Minibinder substitutions against the ribonuclease VapC

Target, VapC from an Acidobacteriota bacterium: MFPGIRLQEGASNAVIIVDTSVLSRAFRRRRSGPDESTIQRALQELMASELPLGLPGVVLQEILSGIRSERQFEDLREMLLASFTILPATVSDHVEAARLKNTCERQGLNVSGIDCLIAVCAITGNHELLAVDDDFPAIARHAPLKMYQATA

Starting binder, 66 residues: DFSFDFAKALFQAMFKKVLKSGNPKEQYKKIKKFADKIGKNIFGLTEEEIKILKEILDKIYKKFQQ

The starting binder covers a largely hydrophobic patch formed by the target's A26, F27, L43, M47, M79, A82, S83 and F84, with the target's R29, D75 and E78 along its charged edges. The binder's first two helices supply most of the contacts, and its N-terminal loop lies against the target near R29 and Q40. All structures and binding effects described here are predicted by computation, and none is an experimental measurement.

Each trial changes the parent sequence, meaning the best design so far, and is compared with it. Substitutions always refer to binder residues.

Trial 1. L45I changes a leucine in the loop after helix 2 that only grazes the target's R29. The variant is a poorer predicted binder. It has no reliable bound pose, so no new contacts can be assigned. The leucine's marginal contact does not explain the loss, although branching next to the backbone may suit this loop badly.

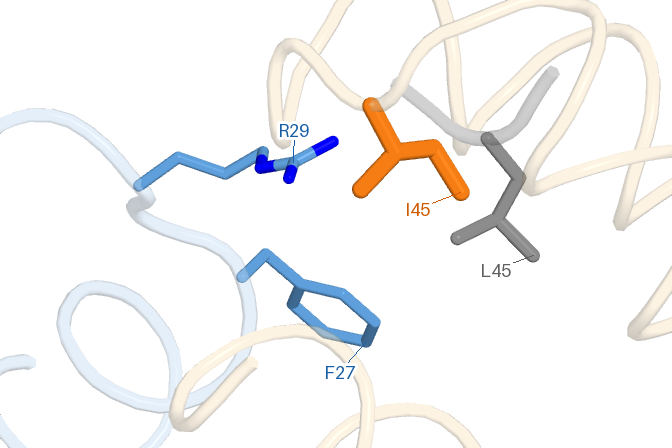
L45I near the target's F27 and R29, with the old side chain in gray, the new one in orange and target residues in blue. In every panel, a dashed line is a polar contact in that particular model; only those that persist from model to model count as bonds in the text.

Trial 2. K17S/F43E replaces a helix 1 lysine that hydrogen bonds to the backbone of the target's S83, and a helix 2 phenylalanine that rests on the target's A26, F27 and M79. Computed binding goes down. The model cannot place this variant with confidence. Serine is probably too short to reach the same backbone, and glutamate brings a charge to a hydrophobic surface, but either substitution could be responsible.

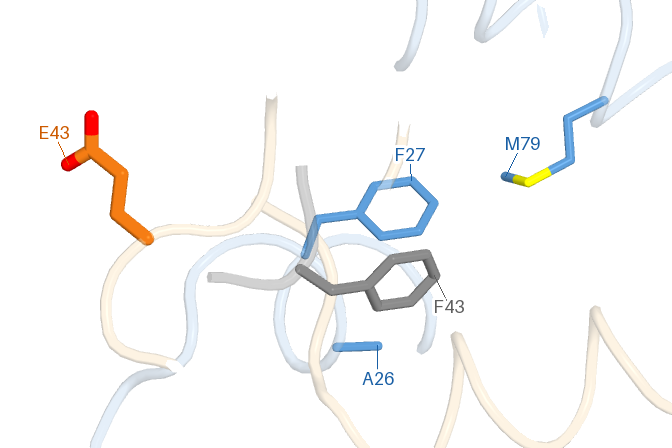
F43E, laid onto the parent's pose, with the target's A26, F27 and M79.

Trial 3. F2Q/N41S alters F2 in the N-terminal loop, which lies against the target's R25, A26, E36, I39, Q40 and L43, and N41 in helix 2, which just brushes the target's Q72. The pair underperforms in silico, and its position on the target is uncertain. Losing the broad contact of the aromatic ring is the likelier cause, though the serine may contribute.

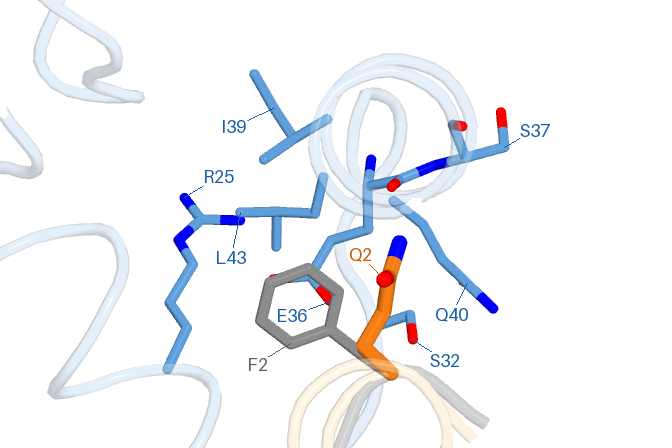
F2Q, laid onto the parent's pose, among the target's R25, E36, I39, Q40 and L43.

Trial 4. L10A/I38S changes a hydrophobic residue on each of the two interface helices. L10 sits against the target's S83 and F84, and I38 against the target's D75 and M79. The result is a poorer predicted binder, with no dependable pose. Both replacements are much smaller, so together they probably leave the middle of the interface underfilled.

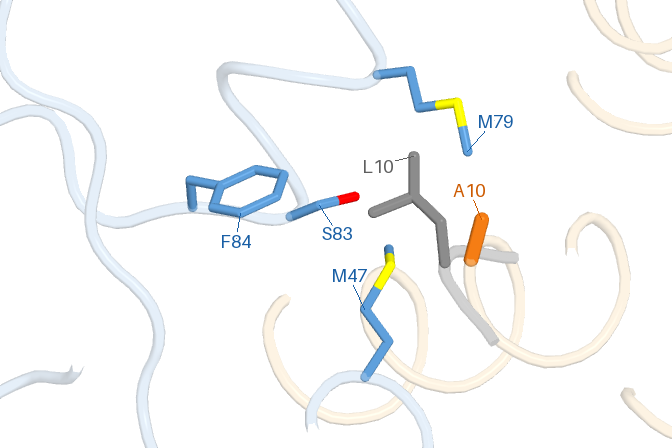
L10A with the target's M47, M79, S83 and F84.

Trial 5. F2M, made alone, replaces the ring that spans the target's R25, A26, E36, I39, Q40 and L43. Computed binding falls, and the variant does not settle into a convincing pose. Methionine is hydrophobic but flexible, which suggests that the starting pose depends on the flat, rigid shape of phenylalanine here.

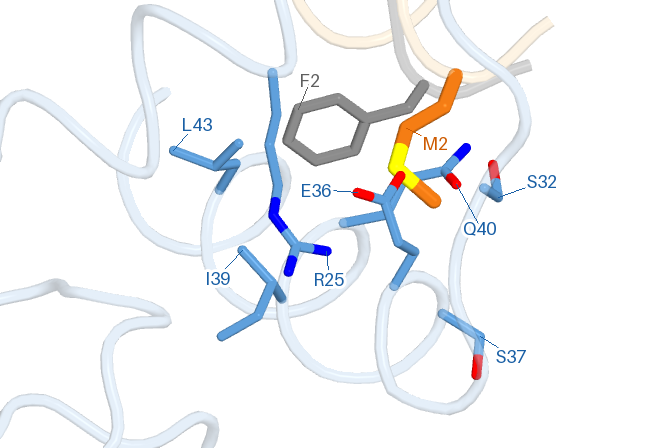
F2M, laid onto the parent's pose, among the target's R25, E36, I39, Q40 and L43.

Trial 6. A13H/K37R changes a helix 1 alanine that has no lasting target contact, and a helix 2 lysine that forms a salt bridge with the target's D75 while lying near the like charge of the target's R71. This variant outperforms the parent sequence in silico and takes its place. H13 now fits against the target's M47, L53 and S83 and hydrogen bonds to the S83 backbone. R37 lies along the target's D75 and forms salt bridges with both D75 and E78. The pose also shifts: the binder's F6 gains the target's M47 and its K16 gains the target's E50, while its F2 leaves the target's R25, E36 and I39. Histidine plausibly fills space that alanine left empty, and arginine's broad charged group suits neighbouring carboxylates, but the credit cannot be divided.

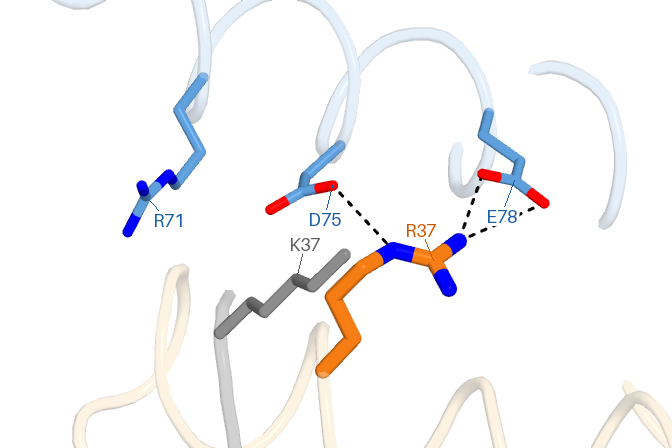
K37R with the target's R71, D75 and E78.

Trial 7. F43M replaces the helix 2 ring, which in the shifted pose touches the target's F27 and M79 while its backbone hydrogen bonds to the target's R29. Computed binding is essentially unchanged, and the parent sequence stays. M43 makes only glancing contact with the target's R29 and M79. The binder's F2 moves from the target's Q40 onto F27, and the binder's D1 gains a backbone hydrogen bond with the target's R29. These adjustments may compensate for the missing ring.

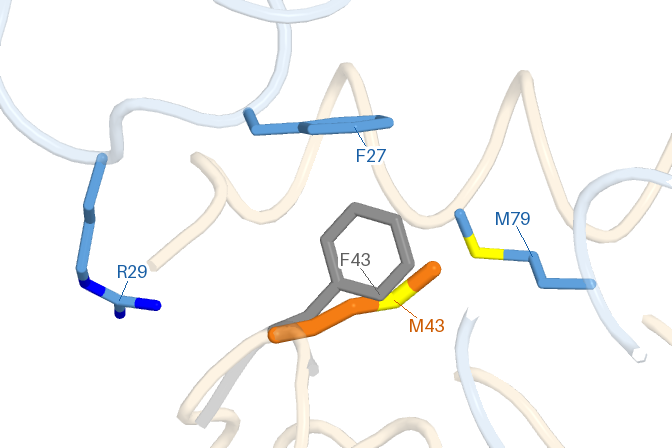
F43M with the target's F27, R29 and M79.

Trial 8. F2M is tried on the current parent sequence, where F2 touches the target's R31 and Q40. The variant is neither a better nor a poorer predicted binder and is not kept. M2 only skims the target's Q40 and Q44. The same substitution lowered computed binding in trial 5, so the ring appears to matter less now that the pose has shifted and H13 and R37 are present.

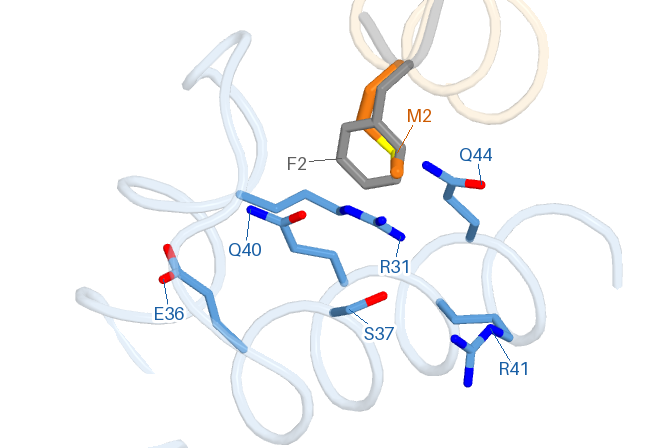
F2M near the target's R31, Q40 and Q44.

Trial 9. S3N/L10V changes a loop serine that hydrogen bonds to the target's R29, and the helix 1 leucine that now meets the target's F27, M47 and M79. In silico the pair performs about as well as the parent sequence, which is retained. N3 holds no stable contact, while V10 keeps the target's M47 and M79 but lets go of F27. The binder's H13 gains a hydrogen bond to the backbone of the target's M47, and its F6, K16 and I42 each lose some contact. The substitutions may both be neutral, or their effects may cancel.

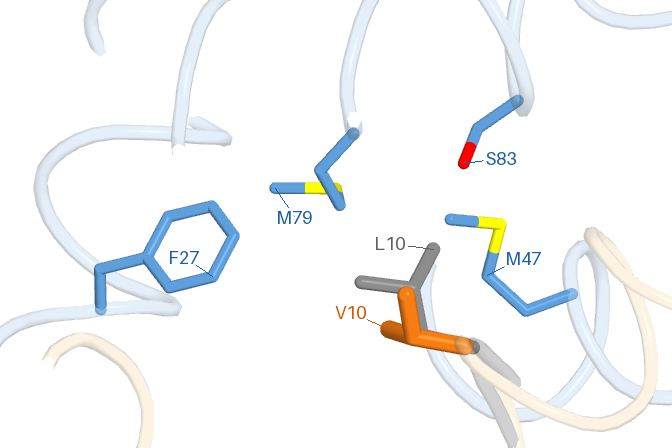
L10V with the target's F27, M47, M79 and S83.

Trial 10. F2Y/F6Y adds a hydroxyl to F2, which touches the target's R31 and Q40, and to F6, which nestles among the target's A26, F27, L43 and M47. Computed binding goes down. Y2 keeps only the target's Q40, and Y6 trades the target's F27 and M47 for R25 and Q40. Farther away, the binder's R37 loses its salt bridge with the target's E78, and its M14 leaves the target's A82. A polar hydroxyl may fit poorly in the hydrophobic site around position 6 and displace the binder, though neither tyrosine is tested alone.

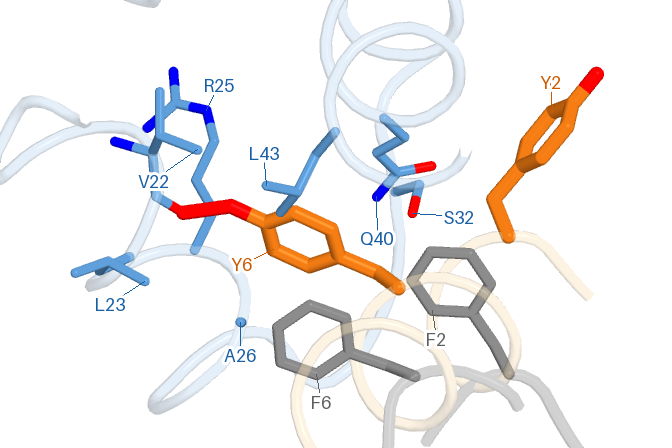
F2Y/F6Y with the target's R25, A26, Q40 and L43.

Trial 11. F2L/F34R replaces F2, which lies on the target's R31 and Q40, and the helix 2 residue F34, which lies on the target's E78 and M79. Computed binding holds roughly level, so neither substitution is carried forward. L2 touches the target's S37. R34 forms salt bridges with the target's D75 and E78 and hydrogen bonds to the D75 backbone, while the binder's H13, K16 and R37 lose some contacts. A second arginine may add little at an acidic patch that R37 already serves, especially when it costs a hydrophobic contact.

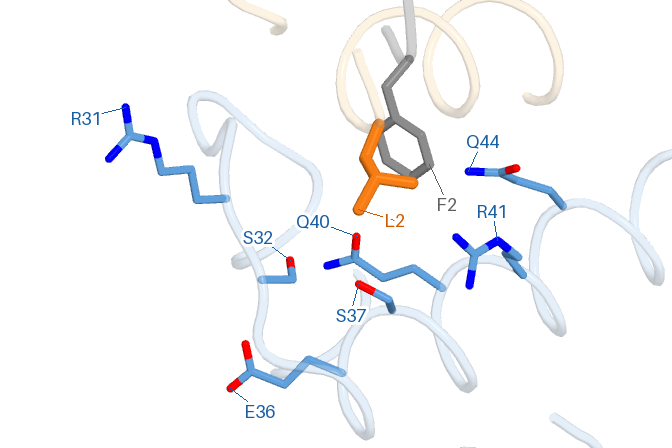
F2L near the target's R31, S37 and Q40.

Trial 12. K17R changes the helix 1 lysine, which now simply rests against the target's S83. The variant is a better predicted binder and becomes the parent sequence. R17 hydrogen bonds to the backbone of the target's L81 and A82 and to T85, and lies along the target's S83 and F84. The binder's K16 loses a salt bridge with the target's E50. Since the charge is unchanged, the gain probably comes from arginine's reach and its multiple hydrogen bond donors, which suit the backbone carbonyls exposed where a target helix ends.

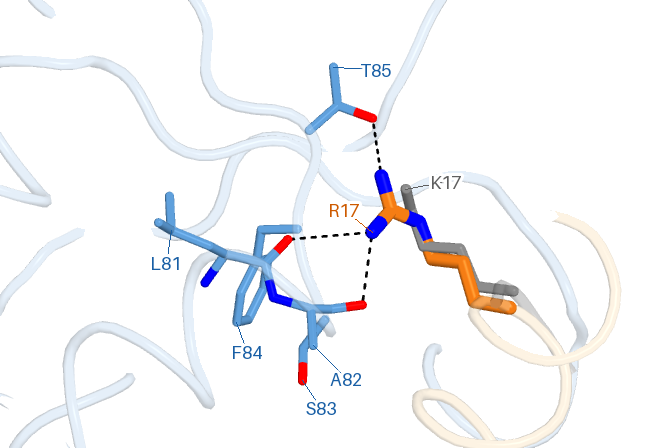
K17R with the target's L81, A82, S83, F84 and T85.

Trial 13. L10V, on its own, shortens the leucine that contacts the target's M47 and M79. Computed binding goes up, and V10 is carried forward. Valine keeps both methionines. The binder's F6 gains the target's Q40, M14 gains the target's S83, and R17 adds a hydrogen bond to the backbone of the target's F84, although the binder's K30 loses its salt bridge with the target's E78. A somewhat smaller hydrophobic residue may let helix 1 seat more closely. The lack of gain in trial 9 could reflect either the accompanying S3N or the absence of R17.

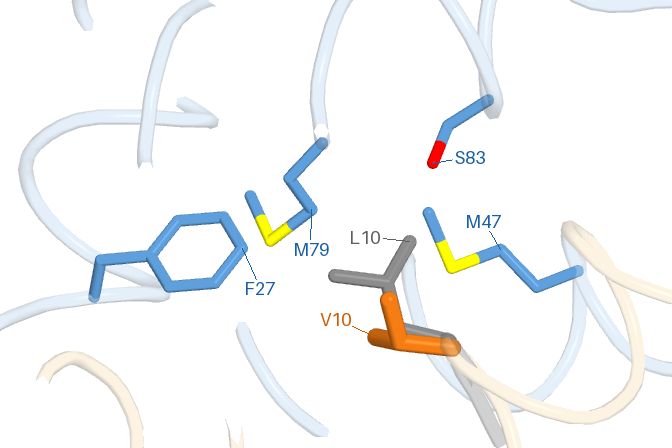
L10V with the target's F27, M47, M79 and S83.

Trial 14. I38Q/I52E replaces I38 in helix 2, which leans on the target's D75, and I52 in helix 3, which makes no regular target contact. The variant is a much poorer predicted binder. Q38 hardly reaches the target's D75, and E52 makes no consistent contact either. On helix 1, M14 loses the target's S83 and R17 loses its packing against the target's A82. Both substitutions make a hydrophobic position polar, so the cause could lie at the interface, in the binder's own fold, or in both.

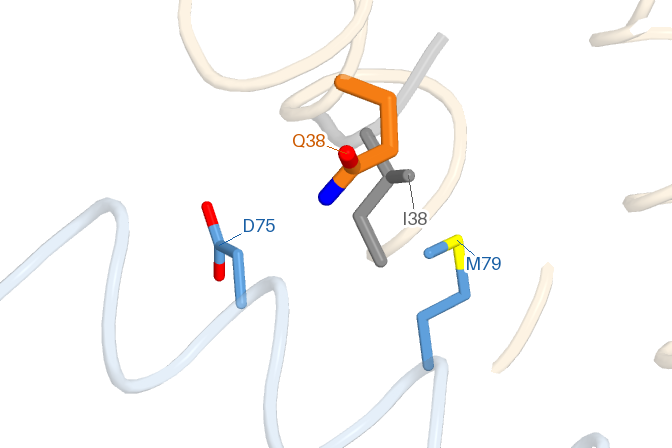
I38Q with the target's D75 and M79.

Trial 15. K33D/E47D changes a lysine in helix 2 and a glutamate in helix 3, neither of which is in sustained contact with the target. The pair outperforms the parent sequence in silico and is adopted. The aspartates make no steady contact either. The binder's I42 gains the target's L76, while its R37 stops packing against the target's D75. These small changes do not explain the improvement, which may be an indirect effect of charge or helix geometry.

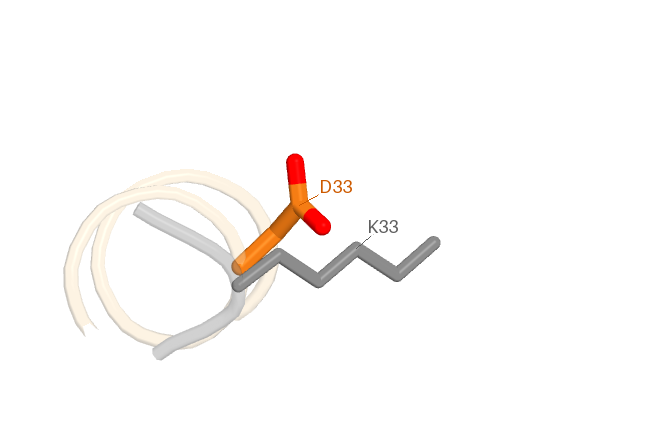
K33D, with no target residue close enough to be drawn.

Trial 16. R17K swaps out the arginine that hydrogen bonds to the backbone of the target's L81, A82 and F84 and to T85, and that lies along the target's A82, S83 and F84. The variant underperforms in silico, so R17 stays. K17 still touches the target's S83 and F84 but makes none of those hydrogen bonds. Together with trial 12, this suggests that the site rewards arginine's hydrogen bonding more than positive charge alone.

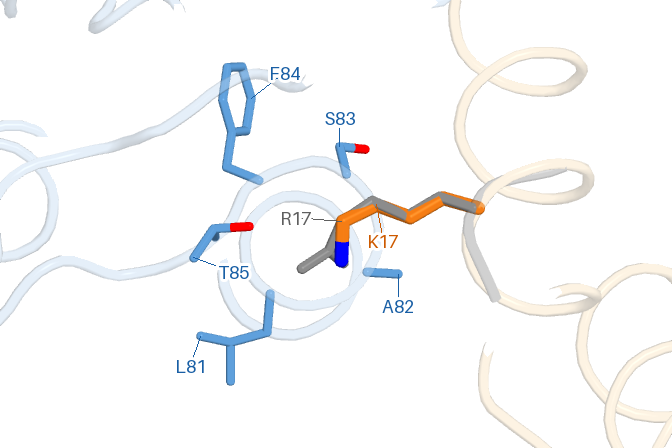
R17K with the target's L81, A82, S83, F84 and T85.

The best design overall comes from trial 15 and carries L10V/A13H/K17R/K33D/K37R/E47D. It is a far better predicted binder than the starting design, and its interface is modelled with confidence.

Final binder: DFSFDFAKAVFQHMFKRVLKSGNPKEQYKKIKDFADRIGKNIFGLTDEEIKILKEILDKIYKKFQQ

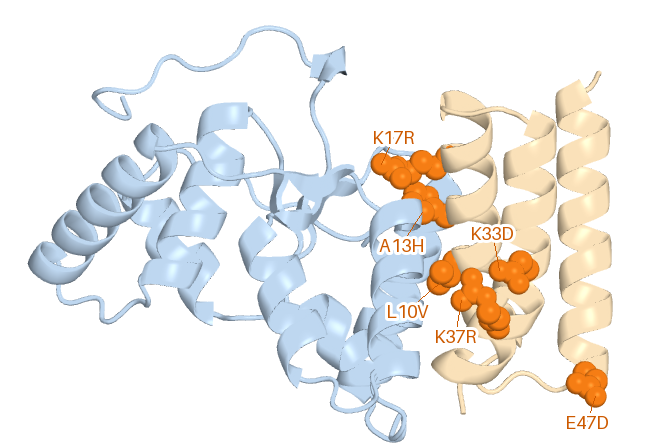
The whole final complex, with the target in pale blue, the binder in pale orange and the side chains that differ from the start as orange spheres.

Against this target, the predictions favor a hydrophobic centre with well-placed polar side chains around it. On binder helix 1, F6 covers the target's F27 and L43, a compact V10 meets the target's M47 and M79, and M14 lies on the target's M79, A82 and S83. H13 adds both packing and a hydrogen bond to the backbone of the target's S83, although it is introduced only alongside R37. The clearest preference is for arginine over lysine at binder position 17, where it engages the target from L81 to T85.

On binder helix 2, the favored arrangement has R37 facing the target's D75 and E78, with hydrophobic residues at 38, 42 and 43 covering the target's D75, L76, M79 and F27. Binder position 43 tolerates methionine, and position 2 becomes more forgiving once H13 and R37 are in place. A further arginine at position 34, tried with F2L, brings no predicted gain.

The predictions argue against isoleucine at binder position 45. They also disfavor variants with polar residues at 38, 43 or 52, alanine at 10, or tyrosine at 6, though each of these is seen only in combination with another substitution.